Engineer: The target is LscR: MQTTGSHGMNEILDQLRKEFATPCPSLSAVRERYFSHLSNDRNLLRKINAGRIDLKVSRTGGSRQGHPFVYLHDLAKYLSAIVTNRAA

The starting nanobody, numbered sequentially along the chain, is: QVQLQESGGGLVQPGGSLRLSCAASGDTSGILVMGWYRQAPGHQRELVAVKFGNFLTLYTESVKGRFTISRDNARKMVYLQMNSLKPEDTAVYYCNAIYIGDPSINDETYDYWGQGTQVTVSS

Here is the predicted structure of the unmutated complex.
């Protein structure tokens, strides 16, 4: 069963799939589209690591040394959450 | 800081149209998403339409096909064109912006709201 947030997430995910050529764009590609005012990936990661941006970042090879990327389903979850969790 | 100012609300007959405008002022460089929420008496505030950057748009189901959100980044405006209005659309409409600052400039995250504009749909 879909809730309002789950329904919105699927719609967002469908649009993201049309926007990106891959289900797992690099962190840089995501930053350039949705966080372009952040001057570099380090600043985006700083926000993520501090909990200010609740976005899951994955790494190639599962290693801290791997290149950072973002699954579209995780990006959709983040974008959905920030517009549906709005306390009045 | 960002300030949001709504305009365009009013009284309209069922089936009519209104265009809401939201002007953003101040440091708008960190705005991730802008959009519209509404609150009817006795109800919680609900999402109407949001636009993430220039790319991604989300509408609540009850307004799809009738409402269109658009964003003019050069003028720092977001608009909501509301067509085929129904009594159920009666509510206070709020402009919203979510701001995420660059840590090297402004390490703040803010949730900005306008004061709201009343939309009333009645015969």
């Amino acid at each position: 069963m879909q809730t309002t947030g789950s329904h919105g997430m699927n719609e967002i995910l469908d649009q993201l799939r049309k926007e990106f050529a891959t289900p797992c764009p690099s962190l840089s590609a995501v930053r350039e589209r949705y966080f372009s005012h952040l001057s570099n990936d380090r600043n985006l990661l700083r926000k993520i690591n501090a909990g200010r941006i609740d976005l899951k970042v994955s790494r190639t090879g599962g290693s801290r040394q791997g290149h950072p990327f973002v699954y579209l389903h995780d990006l959709a979850k983040y974008l959905s959450a920030i517009v549906t969790n709005r306390a009045a | 800081q960002v300030q949001l100012q709504e305009s365009g609300g009013g009284l309209v007959q069922p089936g009519g149209s209104l265009r809401l405008s939201c002007a953003a002022s101040g440091d708008t460089s960190g705005i991730l998403v802008m959009g519209w929420y509404r609150q009817a008496p006795g109800h919680q505030r609900e999402l109407v339409a949001v636009k993430f950057g220039n790319f991604l748009t989300l509408y609540t189901e009850s307004v799809k096909g009738r409402f269109t959100i658009s964003r003019d980044n050069a003028r720092k405006m977001v608009y909501l064109q509301m067509n085929s209005l129904k009594p159920e659309d009666t509510a206070v409409y709020y402009c919203n912006a979510i701001y995420i600052g660059d840590p090297s400039i402004n390490d703040e995250t803010y949730d900005y709201w306008g004061q709201g504009t009343q939309v009333t749909v009645s015969s």

Analyst: Nothing here is measured in a lab; the structures and outcomes are all computed predictions.

Engineer: What does S104D do in the nanobody's CDR3?

Analyst: The mutant ranks about the same. Serine only grazes the target's N43, whereas aspartate hydrogen-bonds to it and forms a salt bridge with R46. Elsewhere, binder E61 loses its hydrogen bond to target H7, which may offset that. The starting design remains the parent sequence.

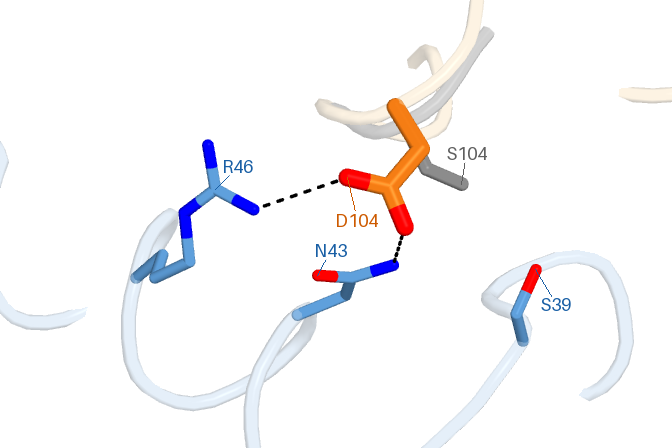
S104D beside target S39, N43 and R46, with the old side chain gray, the new one orange and target residues blue. In every panel, a dashed line is a polar contact in that particular model; the text goes by what most predictions agree on, which may be fewer bonds.

Engineer: How about G30L in CDR1 with D102E in CDR3?

Analyst: That pair is predicted to bind worse. Leucine rests against target H37, which glycine only brushes. The longer glutamate gives up aspartate's hydrogen bond to target N43 and most of its contact with L38, and binder L32 loses target Y78 and I82. Either swap could be responsible.

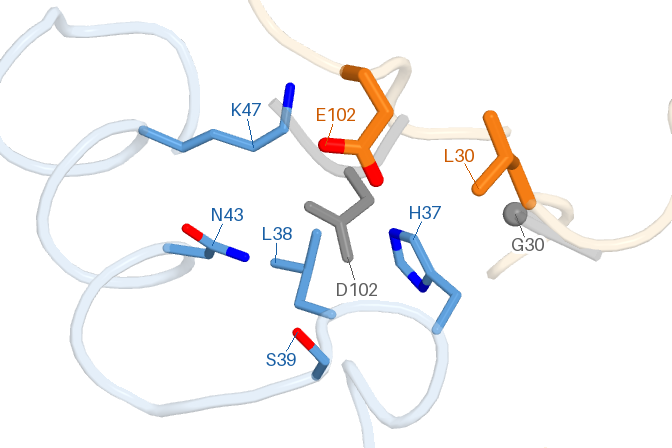
G30L and D102E with target H37, L38, S39, N43 and K47.

Engineer: And I100L, in CDR3?

Analyst: It ranks worse. Leucine keeps the backbone hydrogen bond to target H37 and the contact with I53, but trades K47 for F35. Binder L32 and F52 also lose hydrophobic contacts, so moving the side chain's branch point may disturb the wider fit.

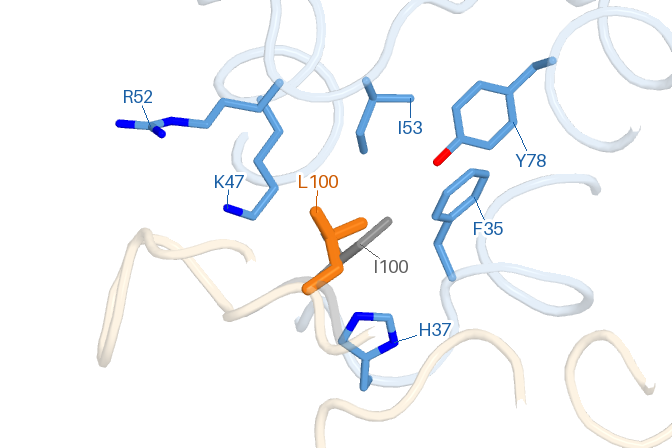
I100L among target F35, H37, K47, R52, I53 and Y78.

Engineer: What happens with F52W in CDR2 plus G101L in CDR3?

Analyst: Predicted affinity is lower. Phenylalanine sits among target I12, Y34, L79, I82 and V83, and the bulkier tryptophan loses I12 and I82. Leucine forfeits glycine's backbone hydrogen bond to target K47. Both look costly, but their effects can't be separated.

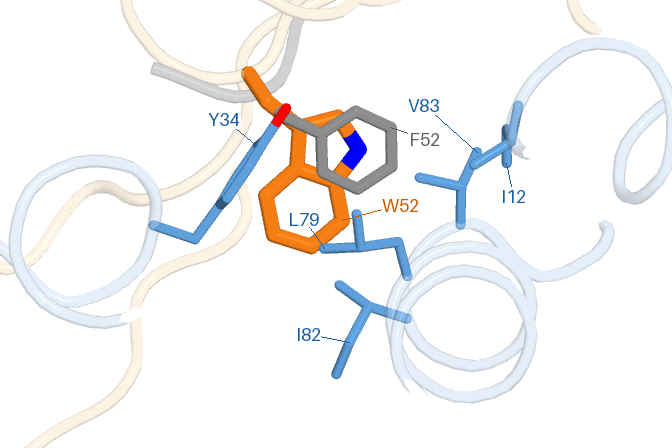
F52W with target I12, Y34, L79, I82 and V83.

Engineer: Suppose G101L comes with V33R in CDR1 instead?

Analyst: That is a large predicted loss. Arginine, like valine, only skims target I82 and V83, hydrophobic neighbors that offer its charge nothing. L101 again lacks the bond to target K47. The nanobody settles into a different position, with its L32 losing target Y34 and Y78 and its Y37 losing a hydrogen bond to V83. Neither swap can be blamed alone.

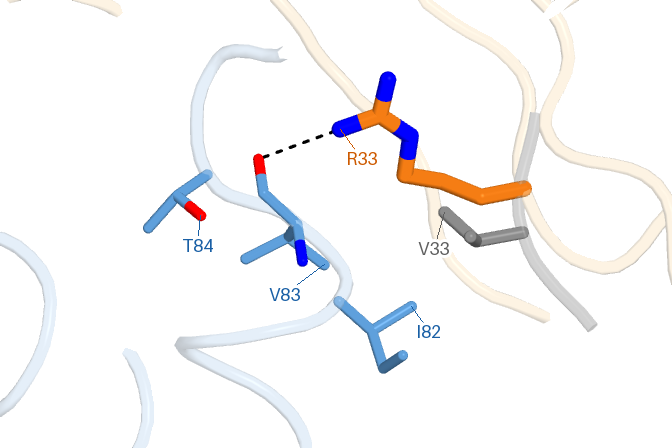
V33R near target I82, V83 and T84.

Engineer: What about E108D in CDR3?

Analyst: It ranks better and becomes the parent sequence. Glutamate makes a backbone hydrogen bond to target K47, while the shorter aspartate forms a salt bridge with R52. Binder D107 exchanges its K47 salt bridge for a backbone bond, and P103 gains a backbone bond to target R46. The loop seems to fit this basic patch more comfortably.

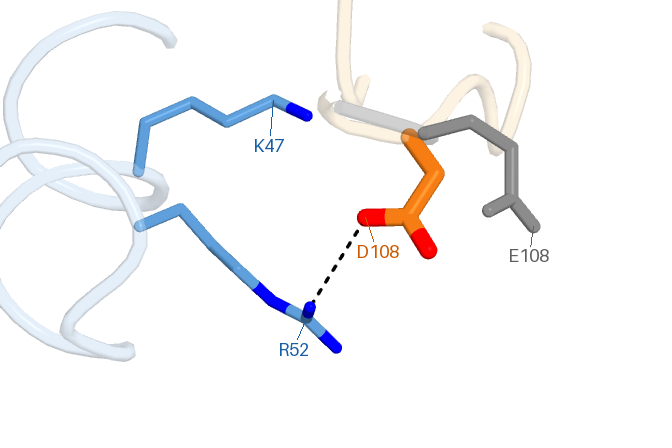
E108D with target K47 and R52.

Engineer: On that parent, what do P103D and N106L do in CDR3?

Analyst: There is no clear predicted change, so neither is kept. Proline lies against target N43, R46 and K47; aspartate turns to hydrogen bonding with S39 and N43, perhaps an even trade. N106 has no lasting target contact, and leucine only brushes R52.

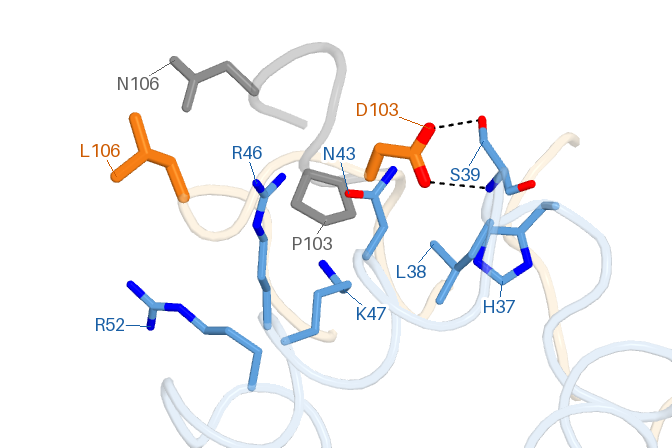
P103D and N106L with target H37, L38, S39, N43, R46, K47 and R52.

Engineer: And N54S in CDR2?

Analyst: The ranking holds level, and the parent sequence stays. Neither asparagine nor serine engages the target consistently, so there is probably little at stake.

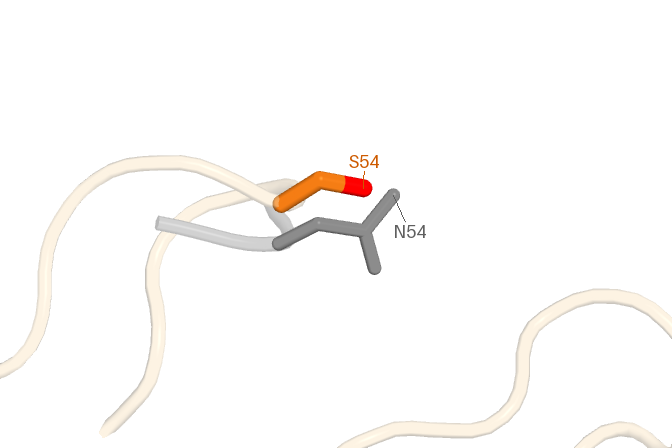
N54S, with no target residue close enough to draw.

Engineer: How does I98V with T109E fare, both in CDR3?

Analyst: This mutant is predicted to bind better and is the new parent sequence. Threonine hardly reaches target K47 and R52, while glutamate forms salt bridges with both. The smaller valine keeps target R86 but lets go of I82. Elsewhere, binder R45 and D102 gain hydrogen bonds to target A88 and S39, while L32 loses Y34 and I82. Charge pairing is a plausible cause, though the swaps arrive together.

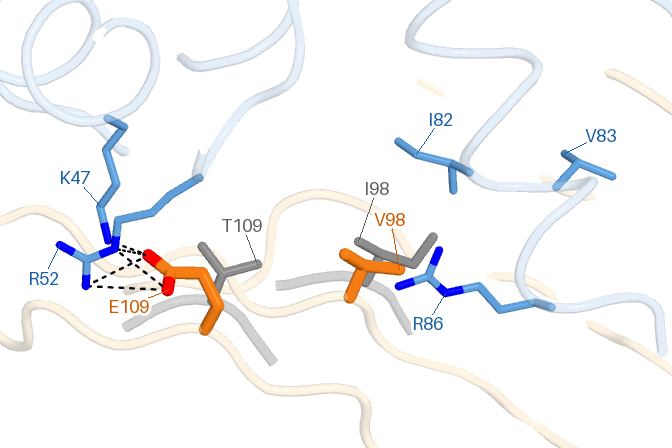
I98V and T109E with target K47, R52, I82, V83 and R86.

Engineer: What if that glutamate becomes methionine, E109M?

Analyst: Predicted affinity is far lower. Methionine has similar reach but no charge, so both salt bridges disappear and only a glancing contact with target R52 remains. Binder S104 also loses a hydrogen bond to target N43. This suggests the negative charge matters greatly in this parent.

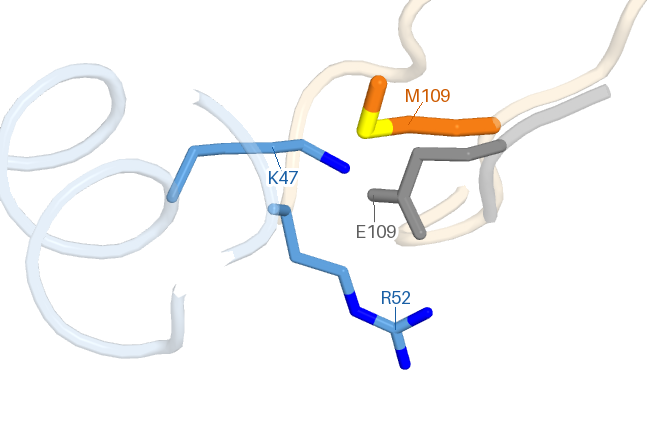
E109M beside target K47 and R52.

Engineer: What does N54S do in the current parent sequence?

Analyst: It ranks about the same and isn't kept. Asparagine now grazes target R33 and serine holds no contact, consistent with a position at the edge of the interface.

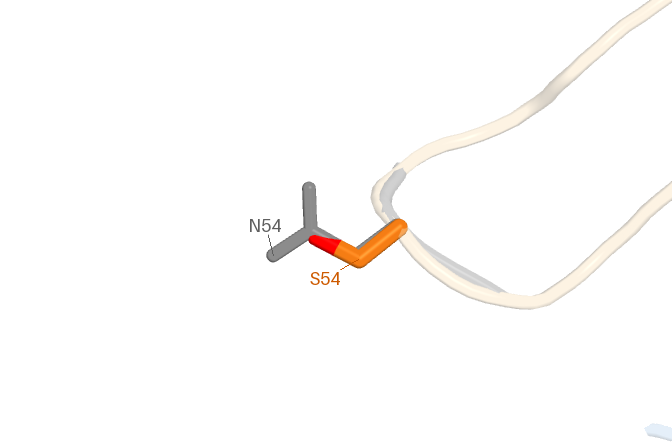
N54S, with no target residue near enough to appear.

Engineer: And I100L in this background?

Analyst: No real predicted difference this time, and isoleucine stays. Leucine preserves the backbone bond to target H37 and the contacts with both K47 and I53, although binder E109 loses its K47 salt bridge. The cost of this swap seems to depend on the surrounding loop.

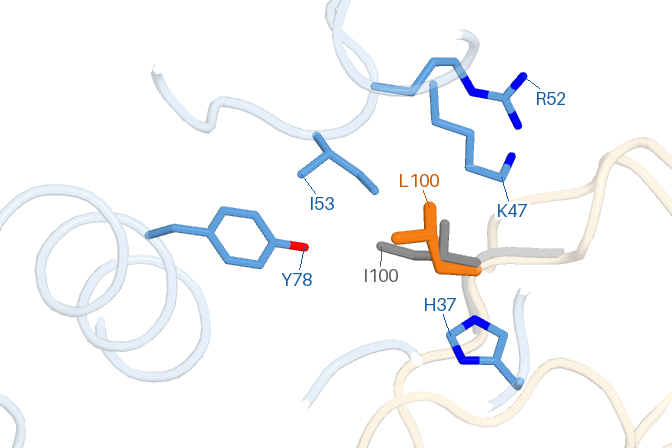
I100L with target H37, K47, R52, I53 and Y78.

Engineer: What about G30N together with S104D?

Analyst: The mutant ranks worse. Asparagine makes fuller contact with target H37 than glycine does. Aspartate retains serine's hydrogen bond to target N43 and adds a salt bridge with R46. Those added contacts don't explain the decline.

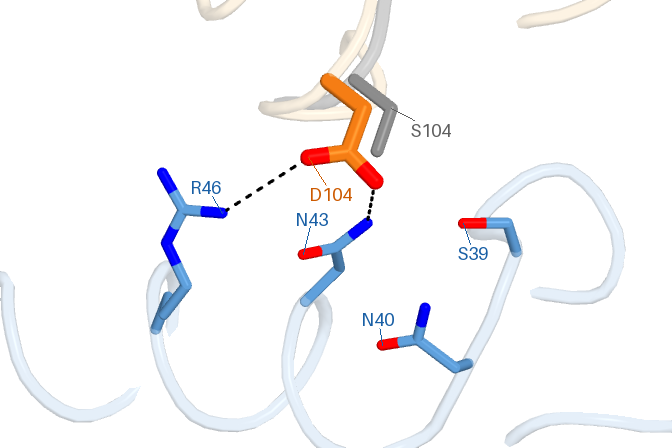
S104D with target S39, N40, N43 and R46.

Engineer: And S104D paired with G101F?

Analyst: It is predicted to bind far worse. Phenylalanine keeps the backbone bond to target K47 and leans on R52, but D104 loses the hydrogen bond to N43 and scarcely reaches R46. Binder L32 slips off target F35 and H37. S104D alone was neutral in an earlier parent, so I suspect the loop needs glycine's small size or flexibility, though no mutant isolates that.

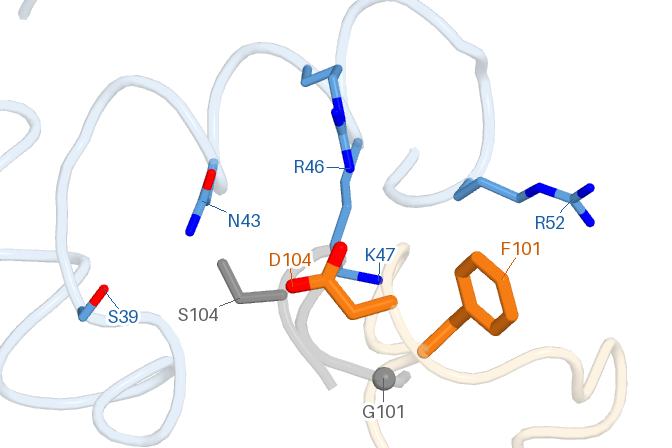
G101F and S104D with target S39, N43, R46, K47 and R52.

Engineer: What does G30N do by itself?

Analyst: It gives a predicted loss. Asparagine sits against target H37, while binder L32 loses its contact there. This swap could therefore account for the decline of G30N with S104D. Every mutant replacing G30 so far ranks worse, perhaps because a side chain crowds this spot or restricts CDR1's shape.

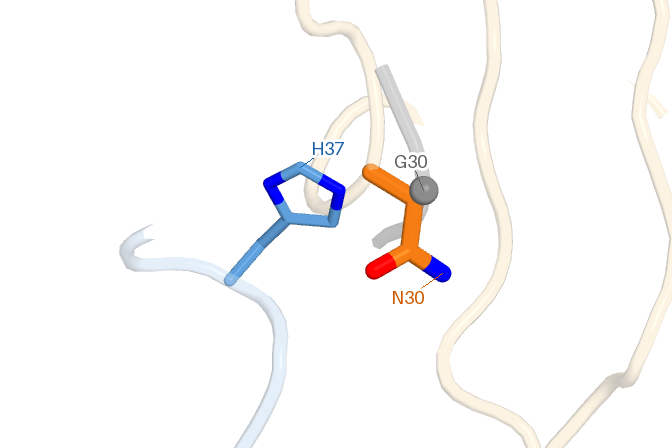
G30N beside target H37.

Engineer: How does I100L do alongside N106L?

Analyst: The pair ranks worse. Leucine at 100 keeps the backbone bond to target H37 but leaves K47 and I53 for F35. Position 106 stays clear of the target with either residue. Both I100L mutants that rank worse lose the K47 contact at 100, while the neutral one keeps it. N106L may still contribute indirectly, by altering the loop.

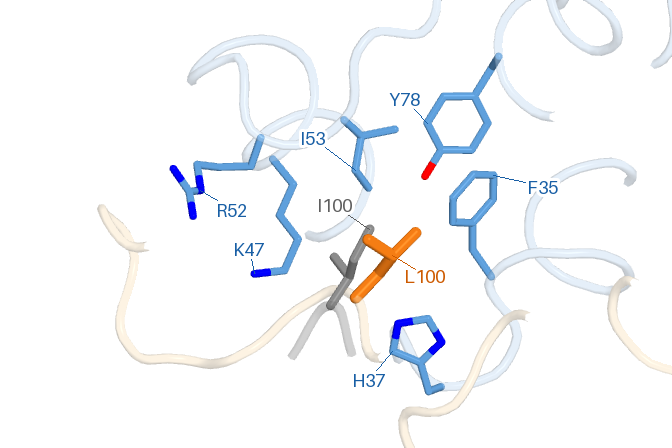
I100L with target F35, H37, K47, R52, I53 and Y78.

Engineer: And F52E in CDR2?

Analyst: Predicted affinity is much lower. Phenylalanine contacts target Y34, L79, I82 and V83, and glutamate retains only Y34. Binder L56 also loses target Q15 and L16. Replacing an aromatic ring with a charge on this hydrophobic surface probably undermines the packing around it.

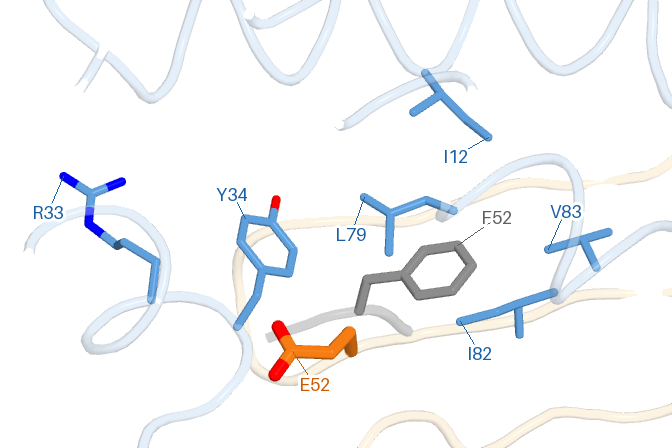
F52E with target I12, R33, Y34, L79, I82 and V83.

Engineer: Which design comes out best overall?

Analyst: The one carrying I98V, E108D and T109E. It ranks better than the start, and its interface is predicted with confidence: QVQLQESGGGLVQPGGSLRLSCAASGDTSGILVMGWYRQAPGHQRELVAVKFGNFLTLYTESVKGRFTISRDNARKMVYLQMNSLKPEDTAVYYCNAVYIGDPSINDDEYDYWGQGTQVTVSS

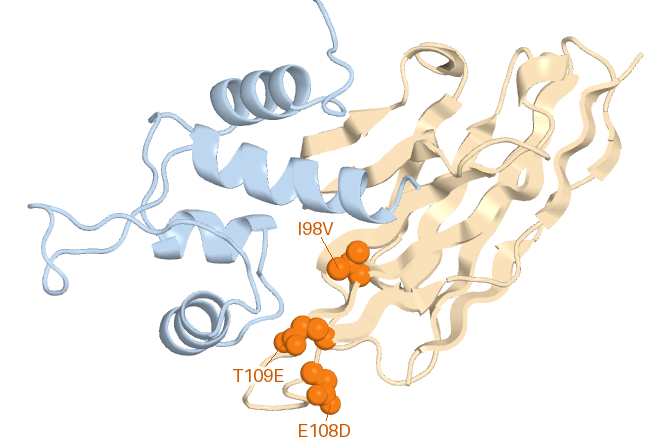
The final complex, with the target pale blue, the binder pale orange and side chains that differ from the start as orange spheres.

Engineer: So what does this target want from a binder?

Analyst: The predictions favor hydrophobic packing in one region and charge pairing in another. Binder F52 covers target Y34, L79, I82 and V83, and phenylalanine looks the best of the residues tried there. Around it, binder L32, L47, L56 and L58 add nonpolar contacts, though none of these was varied.

The target's basic R46, K47 and R52 favor an acidic CDR3. In the final model, binder D107 and E109 supply those salt bridges, and D111 pairs with target R86. Aspartate is preferred to glutamate at 108, although its own salt bridge is absent from the final model. Binder I100 and G101 hold target H37 and K47 through backbone hydrogen bonds, while D102 and S104 offer short polar side chains to N43.

The predictions argue against a charge at binder position 52, losing the charge at 109, and replacing G30. Bulk at 101 also looks unfavorable, though it appears only in paired swaps, and leucine at 100 is neutral at best. Extra contacts alone are not enough: S104D adds a salt bridge without a predicted gain.